# Mutating a helical minibinder against the urease accessory protein UreD

The surface that the binder covers is a stretch of β-strands bordered by loops and the edge of a helix. It has a hydrophobic center and a rim of polar and charged groups. It belongs to the urease accessory protein UreD from an unclassified Devosia, and the sequence used may be one domain of that protein. The structures and binding effects described here are plausible, but they are computed, not measured.

Target sequence: MLINTAGGITGGDQIDWSAEVSPRGKLVVTTQACERSYRSTGDTALVRAKLRVGAGAHLDWLPQETILFAGSKLSRTLDITLEPAATLTAIEAVLLGRDAMGEEARDAMFSDNWRIYRGDRLLHAEATRLTGDGSERDGLSLLDGCRAFASILHVATNADMANIVLDRLRLQHTGKDMIAASANGERLVIRAMAPTGLALRRLIVPTLLELTGAGDLPRLWHL

Starting binder sequence: MAKIIFQFLQQFSLEQLLELAENMSYEQLLDLYDLFAENRDEMNDSEEEQDELFRSFRQQIEEKR

Predicted starting complex, target first:
């Protein structure tokens, strides 16, 4: 369990997480509440996670949403090493402020870097950079006022299992939702957008339930 | 805020963007098209992939009209 040490994140903070999952074990990692990234006076907040998942084990990396307030500066990294037959479900969800009327996202800076290995082989690398500037147009009505975002990575034991999971997810996706899924080898990537954090959860909770090692979620993820 | 939304959408693969577009309303799809057109110089995709994406968006826009 991740412990929120200050009730929020501000510039200059450094938070380091590490964990190991024993062979054939299961670990579920979540947070007590949504992370809040407050306005920075200059320095970038740093959050680093480094995890190892033993052979045949499973990791659910399910931190609750990160709320970015205007002027926030946050950089995250997620480094995970999967031993043979290990599986993973990981989410990063971001909400653009609760008082994001008008131009609050102008000064926000968010960087999120994932590196996932199968043994020594780089299996998945992803770099997210969300930068607002002072010249950005107000996008409050764009895509129905979308301000909640999520990316989900699932690593199955092999490509066949990843495609089986993708087929199941596609049976759940009924249209009209801003959610998409695709598979590449043993990886499955799902991305979602929604107007609010509640709407985002309604999209992603059913997906996460299909992807978790026990088919269950921490209570903090239930609506 | 428009730039942040575009930056997130660039993480979608071409397959995912087309799936997303198929599920969108007419108004949402116009928003998506305009957003990509306004930011075309910053797209990560090859020129050929960009042309395919815009052609597919325009086809879906006409179908949803």
């Amino acid at each position: 369990m991740l412990i929120n040490t200050a009730g929020g994140i501000t510039g200059g903070d450094q938070i380091d997480w590490s964990a190991e999952v024993s062979p054939r074990g299961k670990l579920v990692v979540t947070t007590q509440a949504c992370e809040r990234s407050y306005r920075s006076t200059g320095d970038t907040a740093l959050v680093r996670a480094k995890l190892r998942v033993g052979a045949g084990a499973h990791l659910d990396w399910l931190p609750q949403e990160t709320i970015l307030f205007a002027g926030s500066k946050l950089s995250r990294t997620l480094d995970i090493t999967l031993e043979p037959a290990a599986t993973l479900t990981a989410i990063e969800a971001v909400l653009l402020g609760r008082d994001a009327m008008g131009e609050e996202a102008r000064d926000a800076m968010f960087s999120d870097n994932w590196r996932i290995y199968r043994g020594d082989r780089l299996l998945h690398a992803e770099a997210t950079r969300l930068t607002g500037d002072g010249s950005e147009r107000d996008g409050l009505s764009l895509l129905d006022g979308c301000r909640a975002f999520a990316s989900i990575l699932h690593v199955a034991t092999n490509a066949d299992m990843a495609n089986i999971v993708l087929d199941r997810l596609r049976l759940q996706h009924t249209g009209k939702d801003m959610i998409a899924a695709s598979a590449n080898g043993e990886r499955l990537v799902i991305r979602a957008m929604a107007p609010t954090g509640l709407a985002l959860r309604r999209l992603i909770v059913p997906t996460l339930l299909e992807l978790t090692g026990a088919g269950d979620l921490p209570r903090l993820w239930h609506l | 805020m428009a730039k942040i939304i575009f930056q997130f959408l660039q993480q979608f693969s071409l397959e995912q963007l087309l799936e997303l577009a198929e599920n969108m309303s007419y108004e949402q799809l116009l928003d998506l098209y305009d957003l990509f057109a306004e930011n075309r110089d910053e797209m990560n995709d090859s020129e050929e992939e960009q042309d395919e994406l815009f052609r597919s968006f325009r086809q879906q826009i006409e179908e949803k009209r």

The binder has 65 residues, so every higher residue number below belongs to the target. In the starting model, the binder's first helix lays Ile4, Ile5, Phe8 and Leu9 across a patch formed by the target's Leu96, Leu130, Leu142, Phe149 and Met193. Its second helix follows the target from Met178 to Ser182, and its third meets the loop from Leu142 to Asp144. Each design is built on, and compared with, the best design so far, called the baseline.

## 1. Lys3Tyr + Gln16Ser

Lys3, in the first helix, forms a salt bridge with the target's Asp133. Gln16, in the second, lies against Ala180 and hydrogen-bonds to Ser182 and the Val189 backbone. This variant is predicted to bind the target worse, and the baseline stands.

The design has no reliable pose. Tyrosine cannot form the salt bridge and serine may be too short for the glutamine's partners, but the two effects cannot be separated.

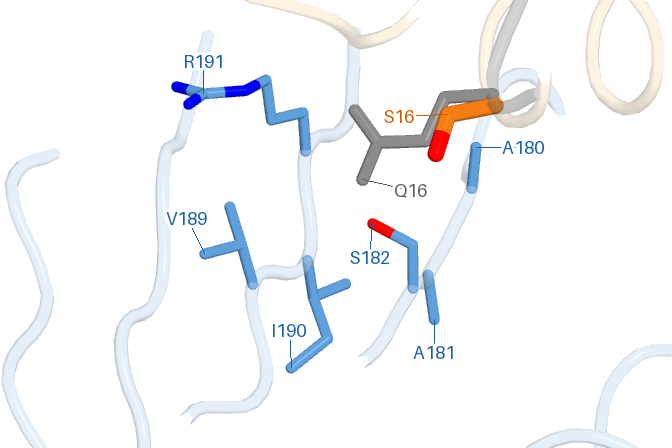
Gln16Ser, laid onto the baseline pose near Ala180, Ser182 and Val189, with the old side chain gray, the new one orange and target residues blue. Each close-up shows one of several predicted models, with close polar atoms joined by dashes; the text counts only contacts that most of the models share.

## 2. Met1Ile + Glu15Thr

Met1, at the binder's tip, touches the target's Leu96, Gly139 and Arg147, while Glu15, in the second helix, pairs with Arg170. Bearing these mutations, the binder has about the same predicted affinity, so neither is kept.

Ile1 rests against Met101 and Gly139, and Thr15 finds no stable partner. Gln16 loses its bond to Ser182, while Met24 gains contact with Leu143. Neither original side chain appears essential.

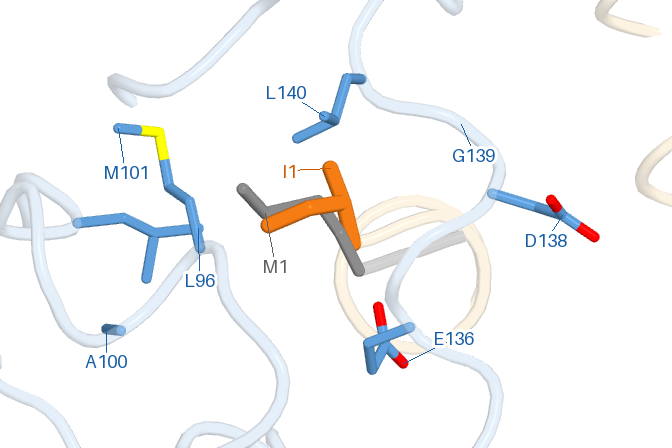
Met1Ile near the target's Leu96, Met101, Glu136 and Gly139.

## 3. Met1Ser + Glu15Asp

The same positions change, with Met1 again starting against Leu96, Gly139 and Arg147, and Glu15 against Arg170. Set against the baseline, the variant is superior in predicted binding and becomes the new baseline.

Ser1 hydrogen-bonds to the target's Glu136, and Asp15 makes no lasting contact. A small polar residue may suit the exposed terminus, but the contacts, which are mostly losses, do not explain the gain.

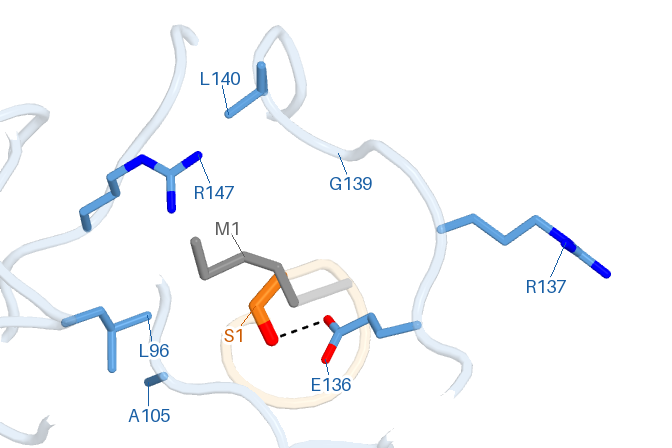
Met1Ser near the target's Leu96, Glu136, Gly139 and Arg147.

## 4. Asn23Gln + Ser56Ala

Asn23 ends the second helix beside the target's Gly175, and Ser56, in the fourth helix, lies outside the interface. If these mutations are applied, binding is expected to stay flat, and the baseline is retained.

Gln23 still meets Gly175, and Ala56 remains away from the target. A slightly longer amide at the rim and a small change far from it seem to be tolerated.

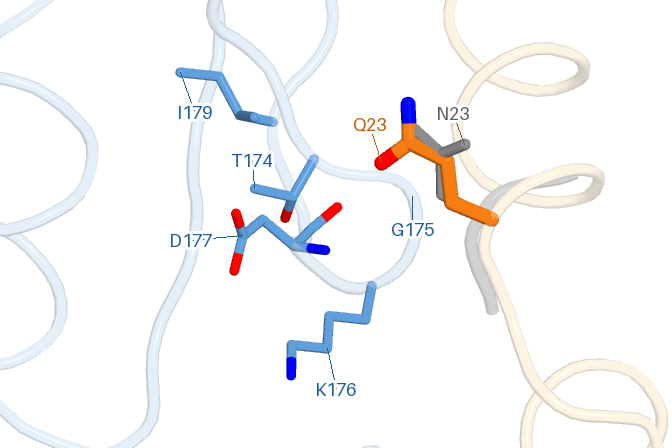
Asn23Gln beside the target's loop from Thr174 to Asp177.

## 5. Gln16Val + Gln60Glu

In this baseline, Gln16 touches the target's Ala180 and hydrogen-bonds to Ser182, Arg191 and the Val189 backbone. Gln60, in the fourth helix, has no partner on the target. With both mutations in place, predicted binding is about the same, and neither is carried forward.

Val16 only leans on Arg191, and Glu60 stays out of contact. Phe8 loses Ala150 and Met193, while Ala2 gains a backbone bond to Arg137. The hydrogen bonds of Gln16 thus appear dispensable, or offset by changes elsewhere.

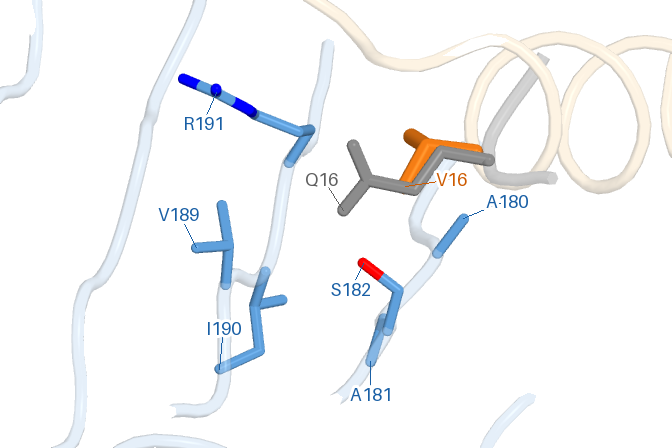
Gln16Val near the target's Ser182, Val189 and Arg191.

## 6. Ala2Lys + Leu9His

In the first helix, Ala2 just grazes the target's Glu136 and Leu142, and Leu9 sits against Met193. Under these mutations, computed affinity goes down sharply, and the design is dropped.

No dependable pose emerges. Histidine brings a polar ring to a hydrophobic contact, and lysine may be too long for the space near Leu142. Either could be responsible.

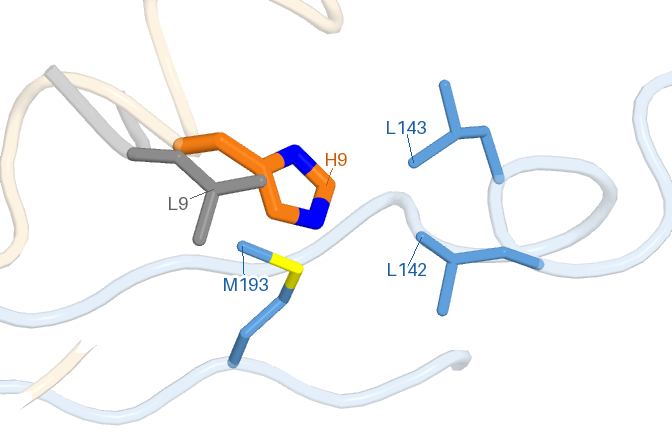
Leu9His near the target's Leu142, Leu143 and Met193.

## 7. Glu19Lys + Leu20Asn

Glu19, in the second helix, forms a salt bridge with the target's Arg170, touches Ala180 and accepts a hydrogen bond from the Ala181 backbone. Leu20 covers Met178. This variant is predicted to bind the target far worse and is discarded.

Its placement on the target is uncertain. Lysine would face the like charge of Arg170, and asparagine would replace a hydrophobic contact with a polar group, so both are plausible causes.

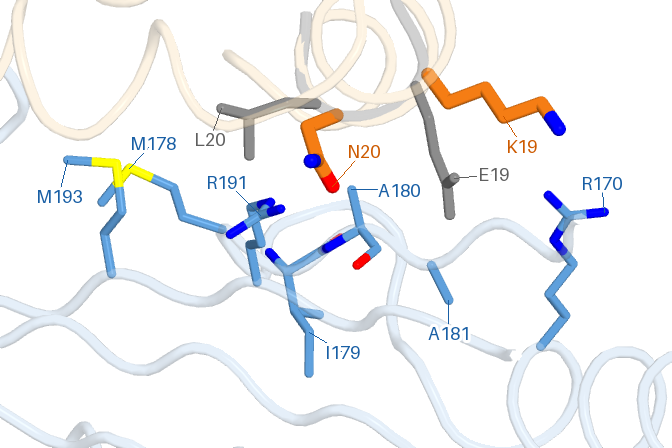
Glu19Lys + Leu20Asn, laid onto the baseline pose near Arg170, Met178, Ala180 and Ala181.

## 8. Ile5Asn + Leu9Phe

Ile5 lies against the target's Leu142 and Phe149, and Leu9, one helical turn along, against Met193. Bearing these mutations, the binder is predicted to bind much less strongly, so the baseline stays.

The pose shifts. Asn5 leaves Phe149 and hydrogen-bonds to the Leu143 backbone, while Phe9 touches Leu143 and Met193. Ile4 loses Leu96, Thr131 and Gly132. The added polarity, the added bulk or both probably unseat the first helix, and the new hydrogen bond does not compensate.

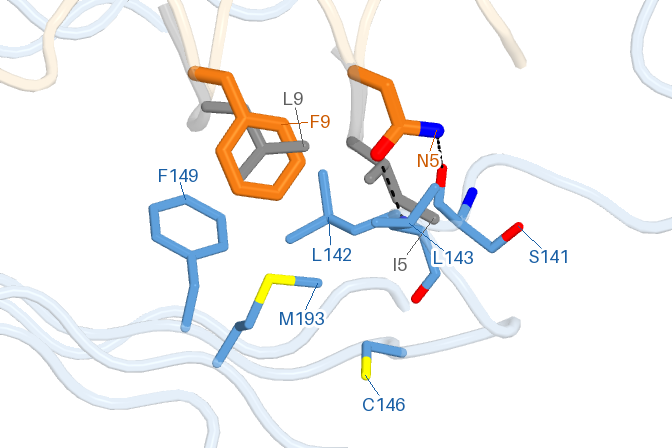
Ile5Asn + Leu9Phe near the target's Leu142, Leu143, Phe149 and Met193.

## 9. Ile5Val + Leu20Lys

Ile5 contacts the target's Leu142 and Phe149 from the first helix, and Leu20 contacts Met178 from the second. Compared with the baseline, the variant is far inferior in predicted binding and is not kept.

The model settles on no convincing pose. Valine is only one carbon smaller than isoleucine, whereas lysine puts a charge against Met178, which makes it the likelier cause. However, both positions also change in other designs that fare poorly, and neither is tested alone.

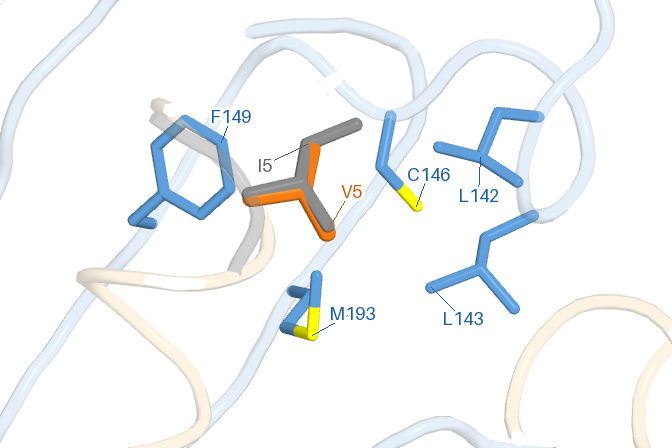
Ile5Val, laid onto the baseline pose near Leu142, Phe149 and Met193.

## 10. Lys3Tyr + Gln11Asp

Here Lys3 holds the target's Glu136 through a backbone hydrogen bond. Gln11, at the end of the first helix, touches and hydrogen-bonds to Thr128 and Arg191, the latter through its backbone. If these mutations are applied, binding is expected to fall steeply, and the baseline is unchanged.

No pose can be trusted. Aspartate might seem a good match for Arg191, but it would also sit near the target's Glu126, where it could be repelled. Lys3Tyr, shared with design 1, may contribute too.

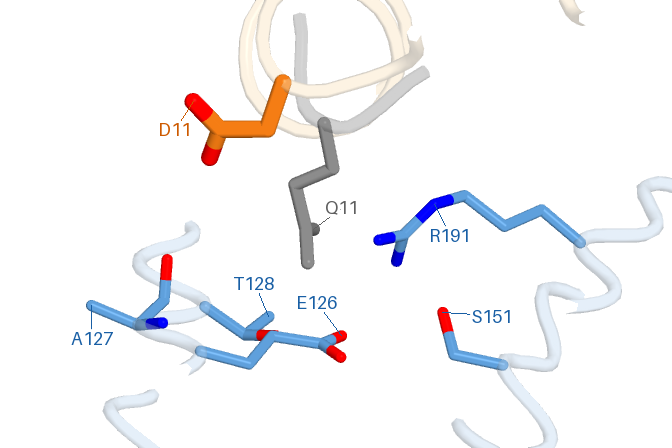
Gln11Asp, laid onto the baseline pose near Glu126, Thr128 and Arg191.

## 11. Ser1Met + Phe8Tyr

Ser1 hydrogen-bonds to the target's Glu136. Phe8 occupies the center of the interface, against Phe149, Ala150 and Met193. With these mutations in place, predicted binding is weaker than for the baseline, which is retained.

Met1 returns to Leu96, Gly139 and Arg147. Tyr8 touches Leu130 and Phe149 and hydrogen-bonds to Ala150 and Ser151, but leaves Met193. Phe12 loses Ala180, and Glu19 loses its bond to Ala181. Accommodating the hydroxyl may disturb the neighboring contacts, although undoing Met1Ser could also account for the loss.

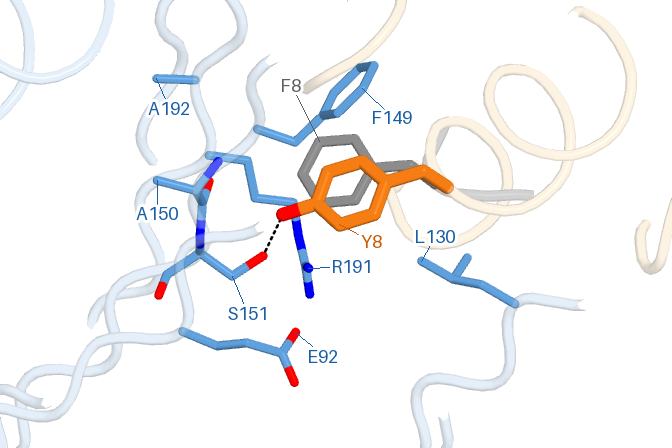
Phe8Tyr near the target's Leu130, Phe149, Ala150 and Ser151.

## 12. Phe8Leu + Phe12Pro

Phe8 rests on the target's Phe149, Ala150 and Met193. Phe12, in the loop after the first helix, covers Ala180, Arg191 and Met193. Under these mutations, computed affinity drops greatly, and the design is set aside.

The binder has no well-defined pose. Removing both aromatic rings probably leaves the hydrophobic center underfilled, and proline may also distort the turn between the helices.

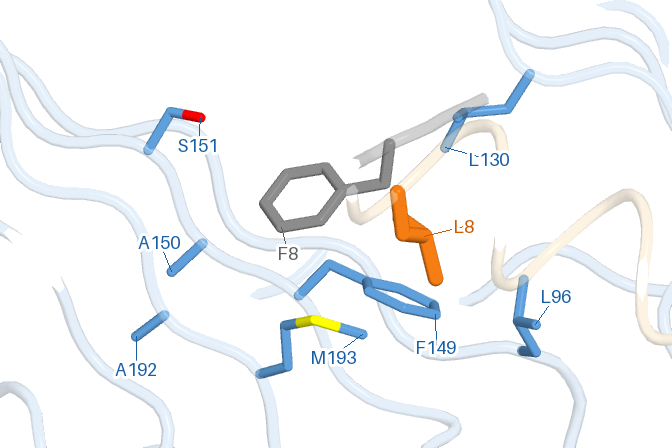
Phe8Leu, laid onto the baseline pose near Phe149, Ala150 and Met193.

## 13. Ala2Ile + Glu19Ile

Ala2 only brushes the target's Glu136 and Leu142, whereas Glu19 engages Arg170, Ala180 and the Ala181 backbone. This variant is predicted to bind the target much worse, and the baseline remains.

The pose is again unresolved. Isoleucine at position 19 can make neither the salt bridge nor the hydrogen bond, which, with design 7, suggests that an acid matters here. Crowding at position 2 is also possible, as in design 6.

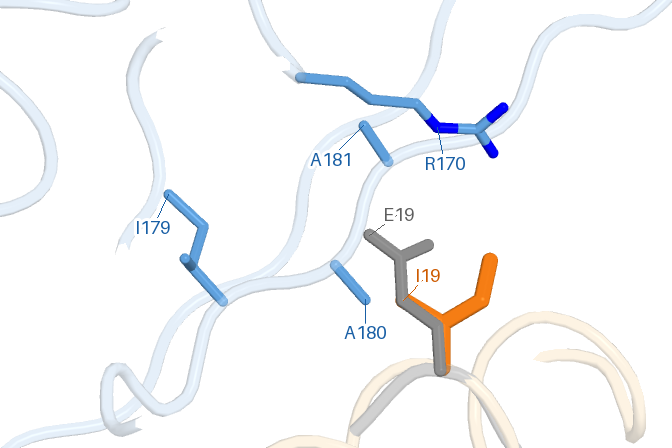
Glu19Ile, laid onto the baseline pose near Arg170, Ala180 and Ala181.

## 14. Lys3Gln + Asp31Tyr

The Lys3 backbone bonds to the target's Glu136. Asp31, in the third helix, sits against Leu142 and Leu143 and hydrogen-bonds to the Leu143 backbone. Bearing these mutations, the binder is predicted to bind less strongly, so neither is adopted.

Gln3 touches Asp133. Tyr31 spreads over Ser141, Leu143 and Asp144 and bonds to Asp144, but gives up Leu142 and the backbone bond. A compact acceptor may suit this loop better than a large ring, though the loss of Lys3 may also count.

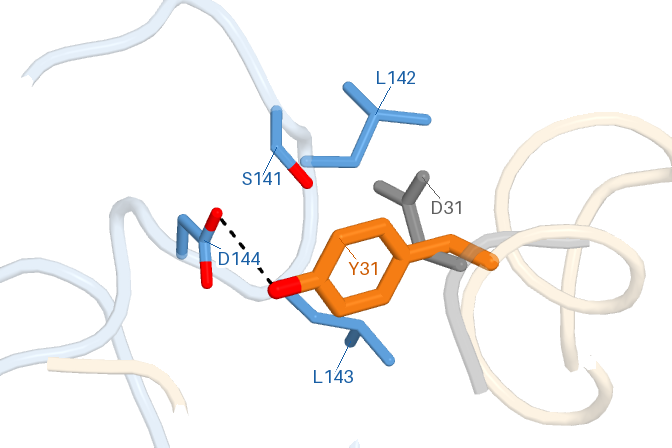
Asp31Tyr beside the target's loop from Ser141 to Asp144.

## 15. Glu19Asp + Gln28His

Glu19 pairs with the target's Arg170 and contacts Ala180 and the Ala181 backbone. Gln28, in the third helix, touches and hydrogen-bonds to Asp144. Set against the baseline, the variant is far superior in predicted binding and replaces it.

Asp19 keeps the glutamate's interactions and now also lies against Arg170. His28 touches Leu143 and hydrogen-bonds to both Asp144 and Asp177, linking two target loops. Elsewhere, Asp15 gains a salt bridge with Arg170 and Gln11 a bond to Glu126. The shorter acid may seat the second helix more closely while histidine anchors the third, but the gain belongs to the pair.

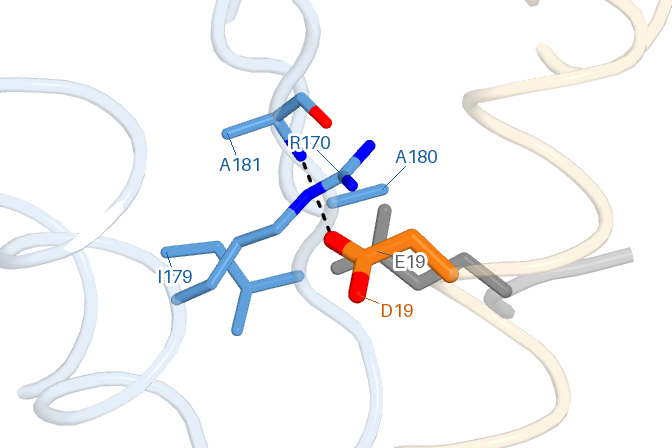
Glu19Asp near the target's Arg170, Ala180 and Ala181.

## 16. Phe8Leu + Leu35Lys

Phe8 now contacts the target's Phe149, Ala150, Arg191, Ala192 and Met193. Leu35, in the third helix, covers Leu142. If these mutations are applied, binding is expected to go down sharply, and the baseline is kept.

The binder adopts a different pose, in which Leu8 reaches only Phe149 and Arg191 and Lys35 merely skims Gly139. As in design 12, leucine seems too small for the central site, and the loss of hydrophobic cover on Leu142 may add to the damage.

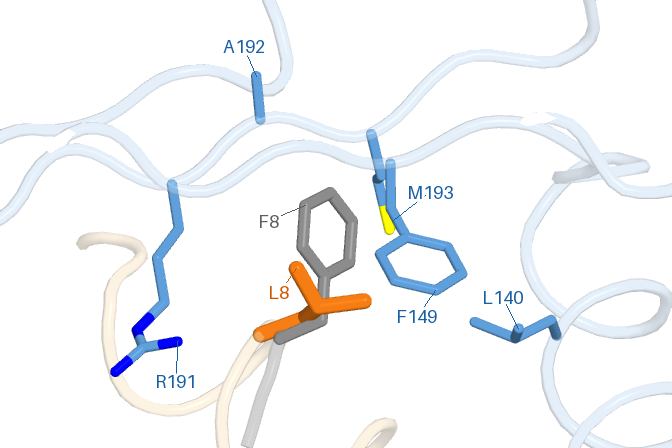
Phe8Leu, with the old binder laid onto the new pose, near Phe149, Arg191 and Met193.

## 17. Gln11Ser + Ser25Lys

Gln11 hydrogen-bonds to the target's Glu126 and Thr128 and, through its backbone, to Arg191. Ser25, in the loop before the third helix, makes only slight contact with Asp177. With these mutations in place, predicted binding is stronger, and the design becomes the baseline.

Ser11 gives up Glu126 and Thr128 but adds a side-chain hydrogen bond to Arg191. Lys25 bonds to Asp177 through its backbone, and Asp15 gains contact with Ser182. A small neutral hydroxyl may fit beside Arg191 without the repulsion suspected for aspartate. The lysine's charge may suit the acidic loop, although no salt bridge appears.

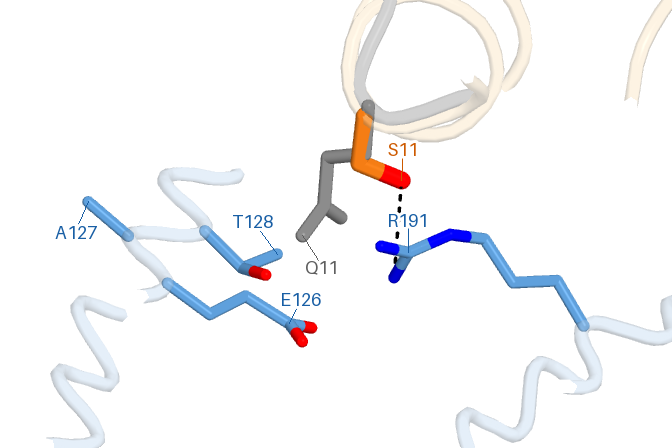
Gln11Ser near the target's Glu126, Thr128 and Arg191.

## What the target wants from a binder

Design 17 is the best overall. It carries Met1Ser + Gln11Ser + Glu15Asp + Glu19Asp + Ser25Lys + Gln28His, has a confidently modelled interface, and is predicted to bind far better than the starting design.

Final binder sequence: SAKIIFQFLQSFSLDQLLDLAENMKYEHLLDLYDLFAENRDEMNDSEEEQDELFRSFRQQIEEKR

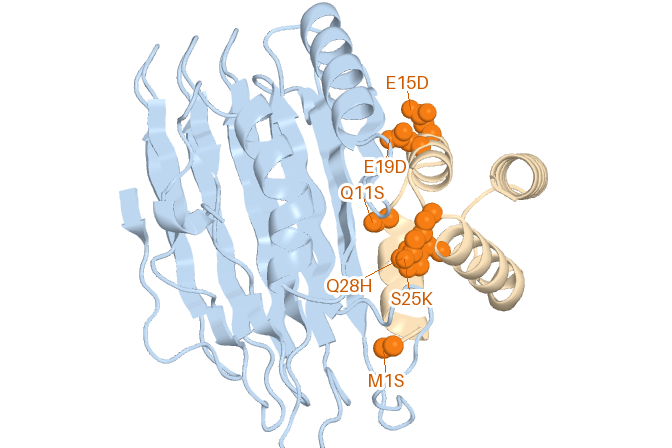
The final complex, with the target pale blue, the binder pale orange and the side chains that differ from the start as orange spheres.

The predictions favor keeping the hydrophobic center intact. The binder's Ile4, Ile5, Phe8 and Leu9 cover the target's Leu96, Leu130, Phe149 and Met193, and phenylalanine looks best at position 8. Phe12 lies over Ala180 and Arg191, Leu20 over Met178, and Leu35 over Leu142.

At the rim, they favor compact polar side chains matched to their partners: aspartates at positions 15 and 19 for Arg170, serine at 11 for Arg191, histidine at 28 between Asp144 and Asp177, and aspartate at 31 for the Leu143 backbone. Ser1, Lys3 and Lys25 lie beside the acidic Glu136, Asp133 and Asp177, respectively. Positions 16, 23, 56 and 60 show some tolerance.

Because every design changes a pair of residues, these individual preferences are inferences. The predictions argue against enlarging Ala2, replacing Lys3, putting an acid at position 11 or removing the one at 19, and above all against shrinking the central hydrophobic residues or making them polar.